# Mutating a minibinder against YhcF

A threonine sits at the end of a helix in the target, two positions ahead of an arginine in the following loop. It belongs to a largely helical site on YhcF, a GntR-family DNA-binding transcriptional regulator from Streptomyces.

Target sequence: MTALTVRVDTASPVAPYEQIRAQLAALIVTGRLTEDERLPTVRQLATDLGLAPGTVARAYRELEAAKLIRTRRGAGTRVATPPSEPPRPAPDQLATLARDFTSAARALGADTEAILTAIREALD

Starting binder, 82 residues: MSLREFVREKLDRLESEGVFPSLSSEDAELLRRAFRYMARYAEESDLDEEEFRRRFETFFYGFGLQILSDSNARRLMRIIAQ

Backbone model:
């Protein structure tokens, strides 16, 4: 089992379950925890953090309701596909944007070299 | 102010404060991804404004703890919590 480094500050006004939920959500959304990666059990994480199992269970329940994790019989709790879109567009989305741009640019009278120059300058 | 407008305002504040150029390109990309997630969360959420703001701030606190250096995390939270 890969050790998961979650930090809980019991002196914080933020409830421990919310601290756990937020940190796991951030790891999942950024891809630091990848789809189908196994999470520790509620019991294991609670032991590691020195917290009641119900505290961790609430964090996992909220993550599951947000569809960031899933639990399957026999497979444990794993990272789900996040509902948010990835930062990189799908290849066909980029192709569609490029087609729309070049079509509009050609309507303005731009030739290929002018289009490429404009794109290079916009990227800088 | 709607929840989507709140998220947009915080993003605009980070951009105007020069936060993204001060980060590595990887960290800047991850921070933009996190903002897109929270914008989607705002649109799908039925939370009231106060509860959403608390979850927004807690999410970015967790992001800073897990993703950013200590100094960058503190800078992020100073701007987010305003």
């Amino acid at each position: 089992m890969t050790a998961l480094t979650v930090r809980v500050d019991t002196a914080s006004p933020v409830a421990p379950y919310e601290q756990i939920r937020a940190q796991l959500a951030a790891l999942i959304v950024t891809g630091r925890l990848t789809e189908d990666e196994r999470l520790p059990t509620v019991r294991q994480l609670a032991t590691d953090l020195g917290l009641a199992p119900g505290t961790v269970a609430r964090a996992y329940r909220e993550l599951e309701a947000a569809k960031l994790i899933r639990t399957r019989r026999g497979a444990g709790t794993r990272v789900a596909t996040p509902p948010s879109e990835p930062p990189r567009p799908a290849p066909d989305q980029l192709a569609t944007l490029a087609r729309d741009f070049t079509s509009a640019a050609r309507a303005l009278g731009a030739d290929t070299e002018a289009i490429l120059t404009a794109i290079r300058e916009a990227l800088d | 102010m709607s929840l989507r407008e709140f998220v947009r305002e915080k993003l605009d504040r980070l951009e105007s404060e020069g936060v993204f150029p001060s980060l590595s390109s990887e960290d800047a990309e991850l921070l933009r991804r996190a903002f897109r997630y929270m914008a989607r969360y705002a649109e799908e959420s039925d939370l009231d404004e106060e509860e959403f703001r608390r979850r927004f701030e807690t999410f970015f606190y967790g992001f800073g703890l897990q993703i950013l250096s200590d100094s960058n995390a503190r800078r992020l939270m100073r701007i987010i919590a305003q």

All structures and binding effects here are computed rather than measured, and may be mistaken. Each step mutates the working design, meaning the best binder so far, and is compared with it.

## Step 1: T58K/F59M

On the binder's third helix, T58 rests against target E18, and F59 against target A25 and A26. Could T58K/F59M strengthen binding?

Prediction: No, it likely weakens binding greatly. No reliable pose emerges. The flat alanine patch may need a ring to cover it, but either mutation could be responsible.

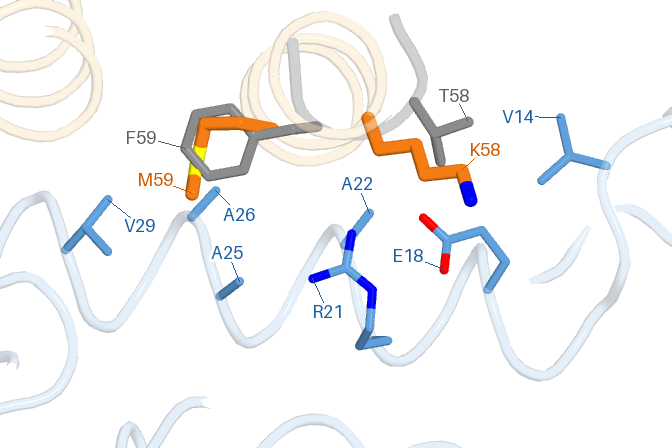
T58K/F59M near target E18, A25 and A26, with old side chains gray, new ones orange and target residues blue. Here and below, any dashes link polar atoms that lie close in one sampled model; the description keeps to bonds found in a majority of the models.

## Step 2: E26N/Y37N

On the binder's second helix, E26 forms a salt bridge with target R32, while Y37 lies against target V29 and L68. Is the E26N/Y37N variant going to bind worse?

Prediction: Yes, far worse. The complex cannot be modelled with confidence. Asparagine offers neither a charge nor a broad nonpolar face, and either loss may matter.

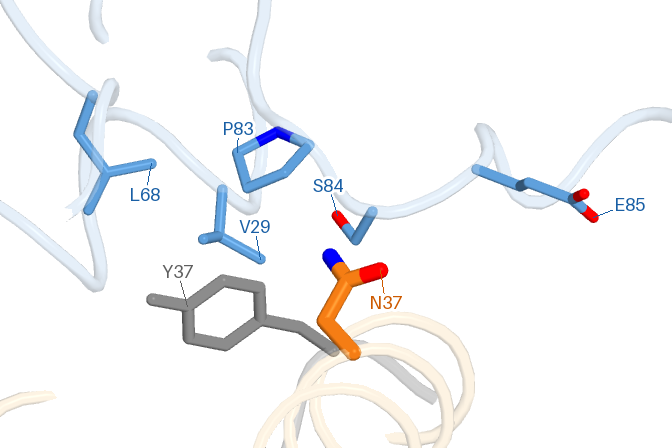
Y37N near target V29 and L68, with the variant laid onto the earlier design's pose.

## Step 3: T58D

Binder T58 touches target E18. Does the T58D variant retain less affinity than the working design?

Prediction: Yes, much less. The aspartate still touches E18, so two negative charges now sit together and probably repel. Charge may not be the whole story, since the variant carrying lysine here also fared badly.

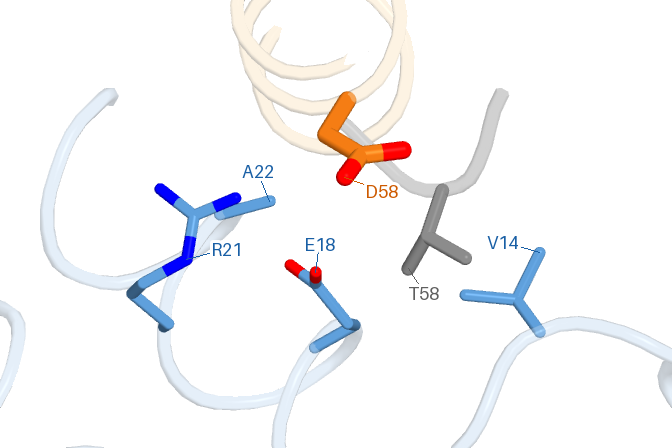
T58D near target E18 and R21.

## Step 4: E29I/I67L

Binder E29 only grazes target P87, while I67, on the third helix, nestles against target T30 and R32. Would E29I/I67L be preferred over the working design?

Prediction: No, the working design binds better. Binder I29 finds no lasting partner. L67 keeps both contacts and adds target L27, and binder R40 reaches target S84. These gains leave the decline unexplained.

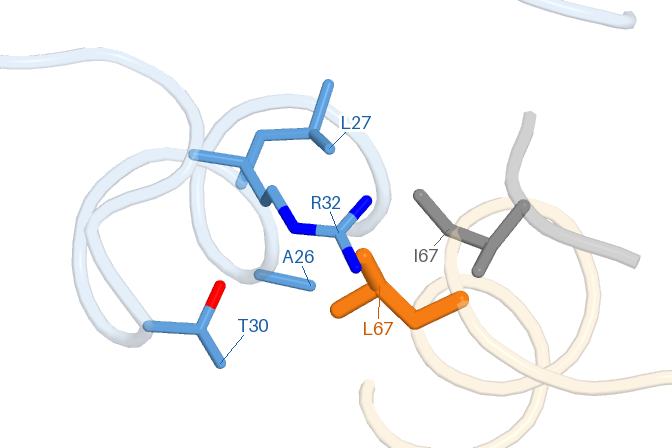
I67L near target L27, T30 and R32.

## Step 5: R40Q/G62R

Binder R40, on the second helix, has no regular partner, and G62, on the third, lightly brushes target Q23 and A26. Is binding increased, decreased or unchanged by R40Q/G62R?

Prediction: Sharply decreased. No dependable pose is found. Arginine may not fit where glycine lets the helices approach closely, though R40Q could contribute.

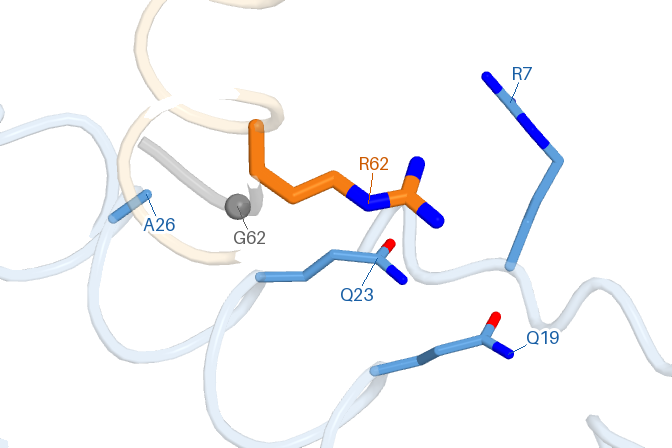
G62R near target Q23 and A26.

## Step 6: L65T

Binder L65, on the third helix, hydrogen-bonds through its backbone to target R7 and leans on target Q23. Could L65T boost binding?

Prediction: No, it likely reduces binding substantially. The backbone bond survives, but the Q23 contact disappears. The shorter, more polar threonine probably covers this surface less well.

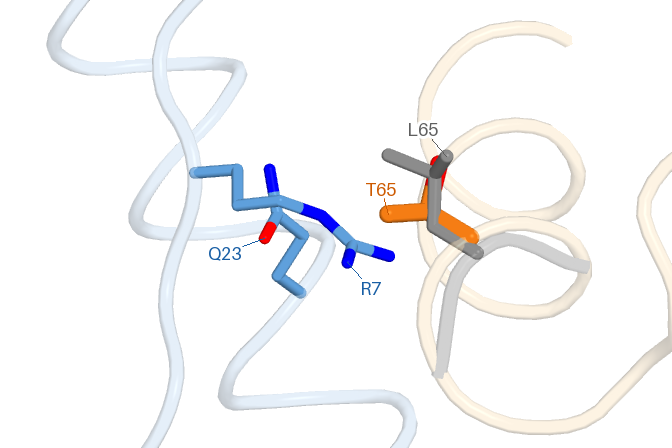
L65T near target R7 and Q23.

## Step 7: R40K

Binder R40 makes no sustained contact with the target. Will the R40K variant bind worse?

Prediction: No, about equally. The lysine skims target P83. Elsewhere, binder R55 pairs with target E18 and binder L65 touches target R7, without evident benefit. Either long, positive side chain seems acceptable at this edge, and the working design keeps R40.

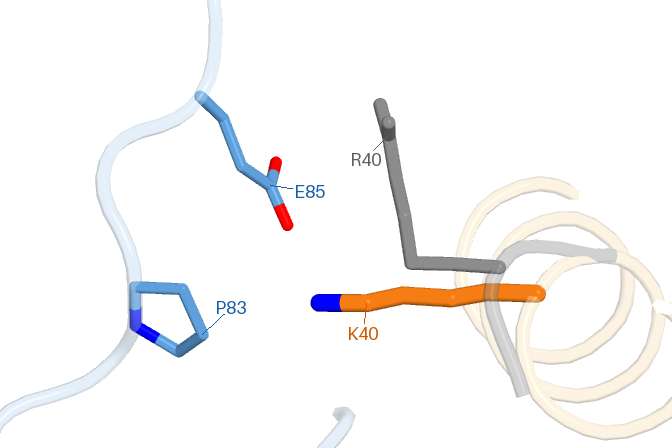
R40K near target P83 and E85.

## Step 8: F59Y

Binder F59 covers target A25 and A26. Does F59Y leave less affinity than the working design has?

Prediction: Yes, far less. Tyrosine keeps both contacts and adds target V29, while binder R33 stops resting on target T30. The added hydroxyl may be costly to bury against such a nonpolar patch.

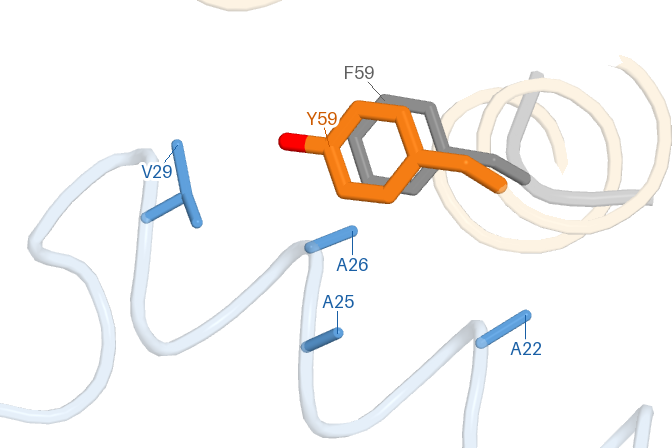
F59Y near target A25, A26 and V29.

## Step 9: R36Y/I67V

Binder R36, on the second helix, has no stable partner, whereas I67 touches target T30 and R32. Would R36Y/I67V be the better choice for engaging the target?

Prediction: No, the working design binds better. Y36 settles against target P86 and P87, but V67 loses T30 and scarcely reaches R32. Valine may be too short, although its effect is not isolated.

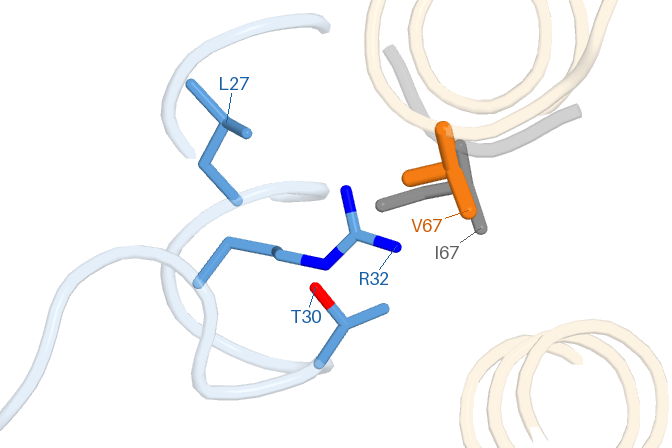
I67V near target L27, T30 and R32.

## Step 10: L30R

Binder L30, on the second helix, sits against target T30. Does L30R increase binding, decrease it or leave it unchanged?

Prediction: Binding increases, and L30R enters the working design. The arginine touches target T30 and R32, despite sharing the latter's charge. Binder R55 gains a salt bridge with target E18, and binder L65 shifts from target Q23 to R7. Binder E26 loses its bridge to R32, and I67 its contact with T30. This mixed exchange does not clearly explain the improvement.

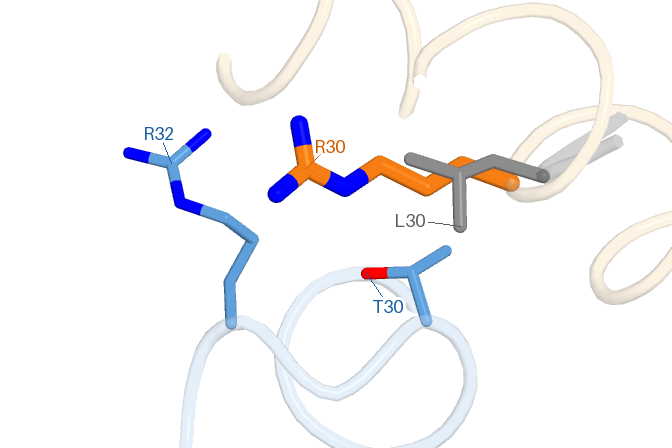
L30R near target T30 and R32.

## Step 11: R30A/Q66A

Binder R30 touches target T30 and R32. Binder Q66, on the third helix, lies against target Q23 and L27 and hydrogen-bonds to Q23, the T5 backbone and, through a backbone bond, R32. Could R30A/Q66A boost binding?

Prediction: Yes, it likely does, and both mutations are carried forward. A30 still touches target T30, and A66 keeps Q23 and L27 without the hydrogen bonds. Target R32 gains a salt bridge with binder D27 and a backbone hydrogen bond with binder E26. Binder R40 reaches target S84, while R55 gives up its bridges to target E18 and E62.

Smaller side chains may allow closer seating, and removing a positive neighbor may suit R32. Neither mutation can be credited alone.

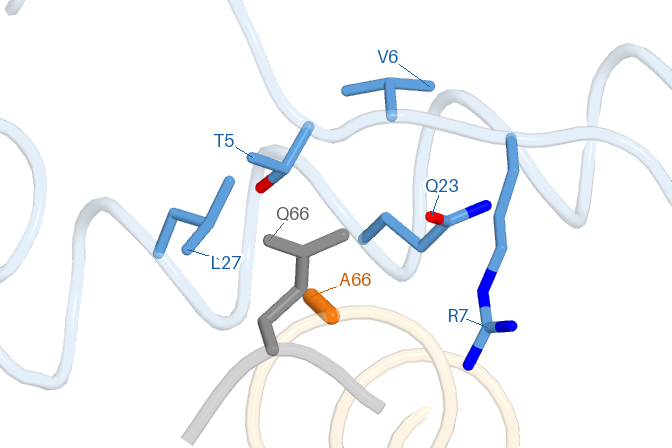
Q66A near target T5, Q23 and L27.

## Step 12: D27N/L65T

Binder D27, on the second helix, pairs with target R32, and L65 contacts target R7 and Q23. Is D27N/L65T going to bind worse?

Prediction: Yes, worse. N27 replaces the salt bridge with a hydrogen bond. T65 keeps the backbone bond and touches both R7 and Q23, while binder R40 leaves target S84. The lost charge may contribute, but L65T was already unfavorable alone.

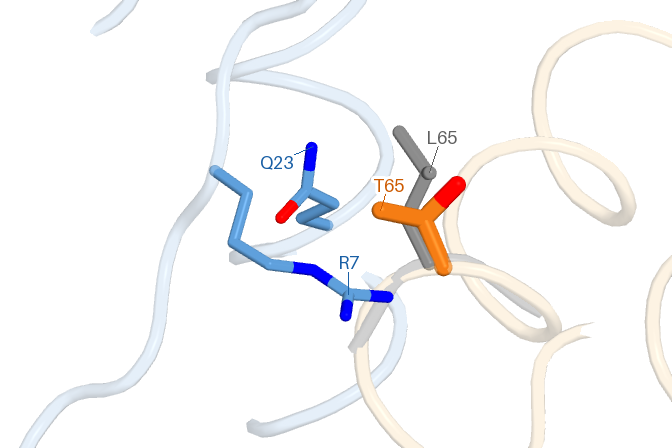
L65T near target R7 and Q23, with the old binder laid onto the new pose.

## Step 13: Y37M

Binder Y37 rests on target V29. Does the Y37M variant retain less affinity?

Prediction: Yes, much less. Methionine still touches V29, and binder L65 gains target Q19. However, binder R40, R54 and F59 lose target S84, E18 and A25, respectively. The rigid ring may help position the whole interface, which would also fit the result with asparagine here.

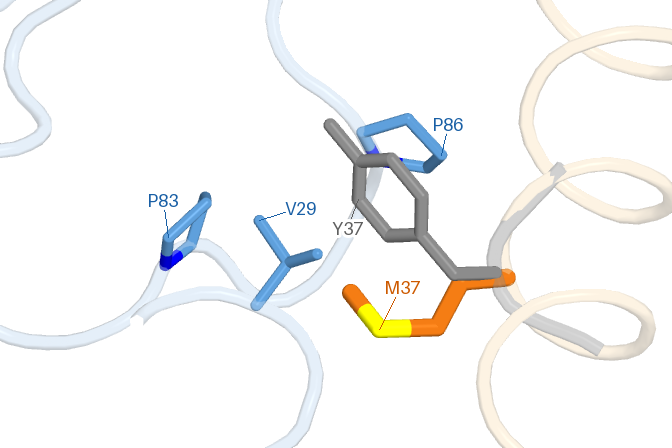
Y37M near target V29, P83 and P86, with the old binder laid onto the new pose.

## Step 14: E43A

Binder E43, on the second helix, has no lasting target contact. Would E43A be preferred over the working design?

Prediction: No, neither binds noticeably better. Alanine finds no partner either, probably because the position lies outside the interface. E43 stays.

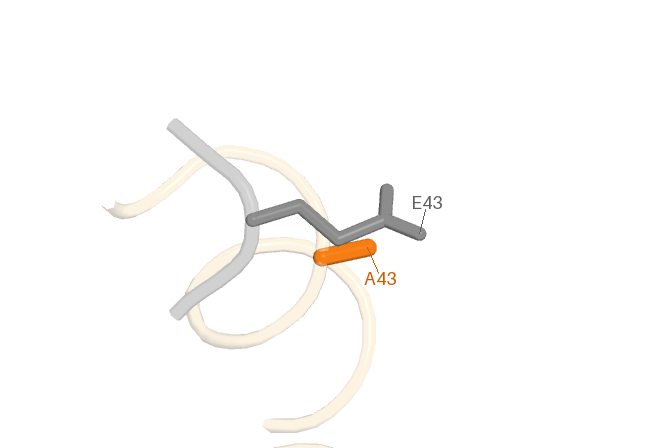
E43A, with no target residue close enough to draw.

## Step 15: A30F/A34V

Binder A30 touches target T30, which A34, one helical turn along, just brushes. Is the effect of A30F/A34V on binding an increase, a decrease or no change?

Prediction: A large decrease. No convincing pose remains. Two larger side chains may crowd target T30 together. Size at binder position 30 cannot be the only consideration, since earlier designs accommodated leucine and arginine.

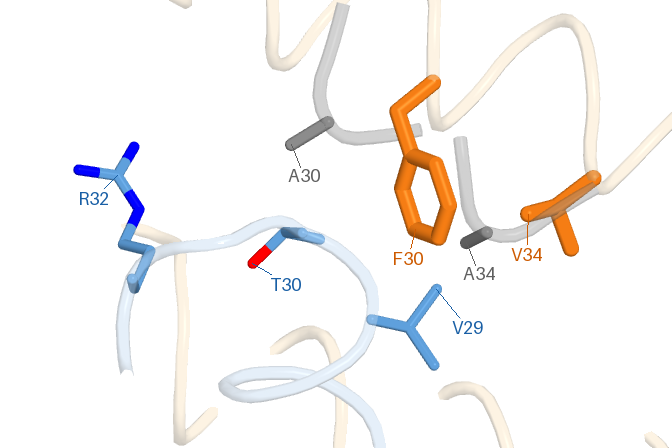
A30F/A34V near target V29, T30 and R32.

## Step 16: A30T/T58A

Binder A30 meets target T30, and binder T58 now only skirts target V14, E18 and A22. Could A30T/T58A improve binding?

Prediction: No, it likely reduces binding greatly. The new threonine touches target T30 and R32 and hydrogen-bonds to R32, while A58 rests on E18. Binder E26 loses its backbone bond with R32, R40 its contact with target S84, and R54 its bridge to E18. Those losses may outweigh the gains, and either mutation could cause them.

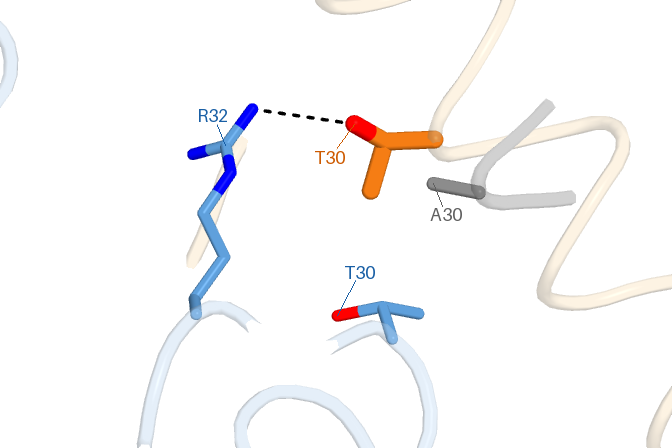
A30T near target T30 and R32.

## Step 17: E9S

Binder E9, on the first helix, makes no consistent target contact. Will the E9S variant bind worse?

Prediction: No, about equally. Serine also stays clear of the target, so the change probably goes unfelt at the interface. E9 stays.

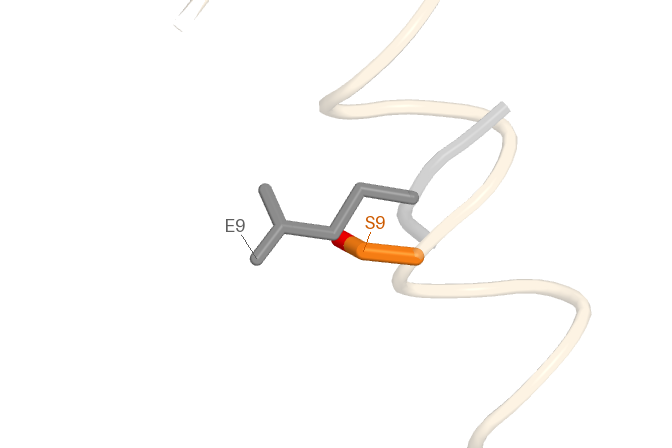
E9S, with no target residue close enough to draw.

## The final design

The best design overall comes from step 11 and differs from the start by L30A/Q66A. It is predicted to bind far better than the starting binder, with a confidently modelled interface.

Final sequence: MSLREFVREKLDRLESEGVFPSLSSEDAEALRRAFRYMARYAEESDLDEEEFRRRFETFFYGFGLAILSDSNARRLMRIIAQ

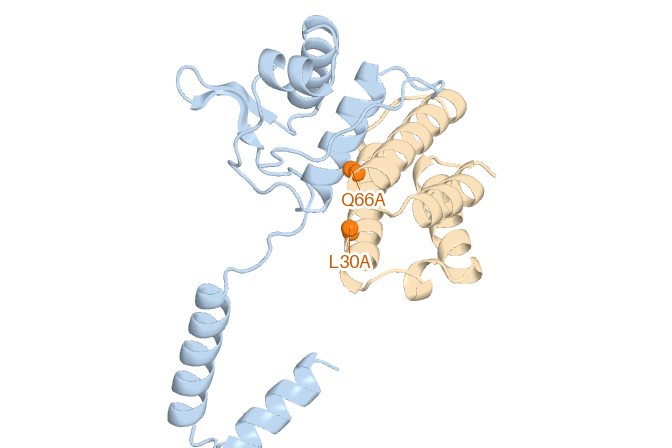
The whole final complex, with the target pale blue, the binder pale orange and the side chains changed by L30A/Q66A as orange spheres.

## What this target wants from a binder

The predictions favor nonpolar cover over the target's A25, A26, L27, V29 and T30, supplied by binder Y37, F59, F63 and I67. Single mutations support tyrosine over methionine at binder position 37, phenylalanine over tyrosine at 59, and leucine over threonine at 65, beside target Q23. Alanines at binder positions 30 and 66 are favored as a pair, and paired mutations tentatively support keeping G62 and I67.

Around this core, the model places opposite charges together: binder E26 and D27 with target R32, binder D70 with target R7, and binder R54 with target E18. Binder R33, R40 and Y61 add hydrogen bonds to the target's T30 backbone, S84 and S12, respectively. Most of these contacts are not tested individually.

The predictions argue against an acid at binder position 58 beside target E18 and, less certainly, against adding bulk at 62 or at 30 and 34 together. Binder positions 9 and 43 appear tolerant, and extra contacts alone are no assurance of better predicted binding.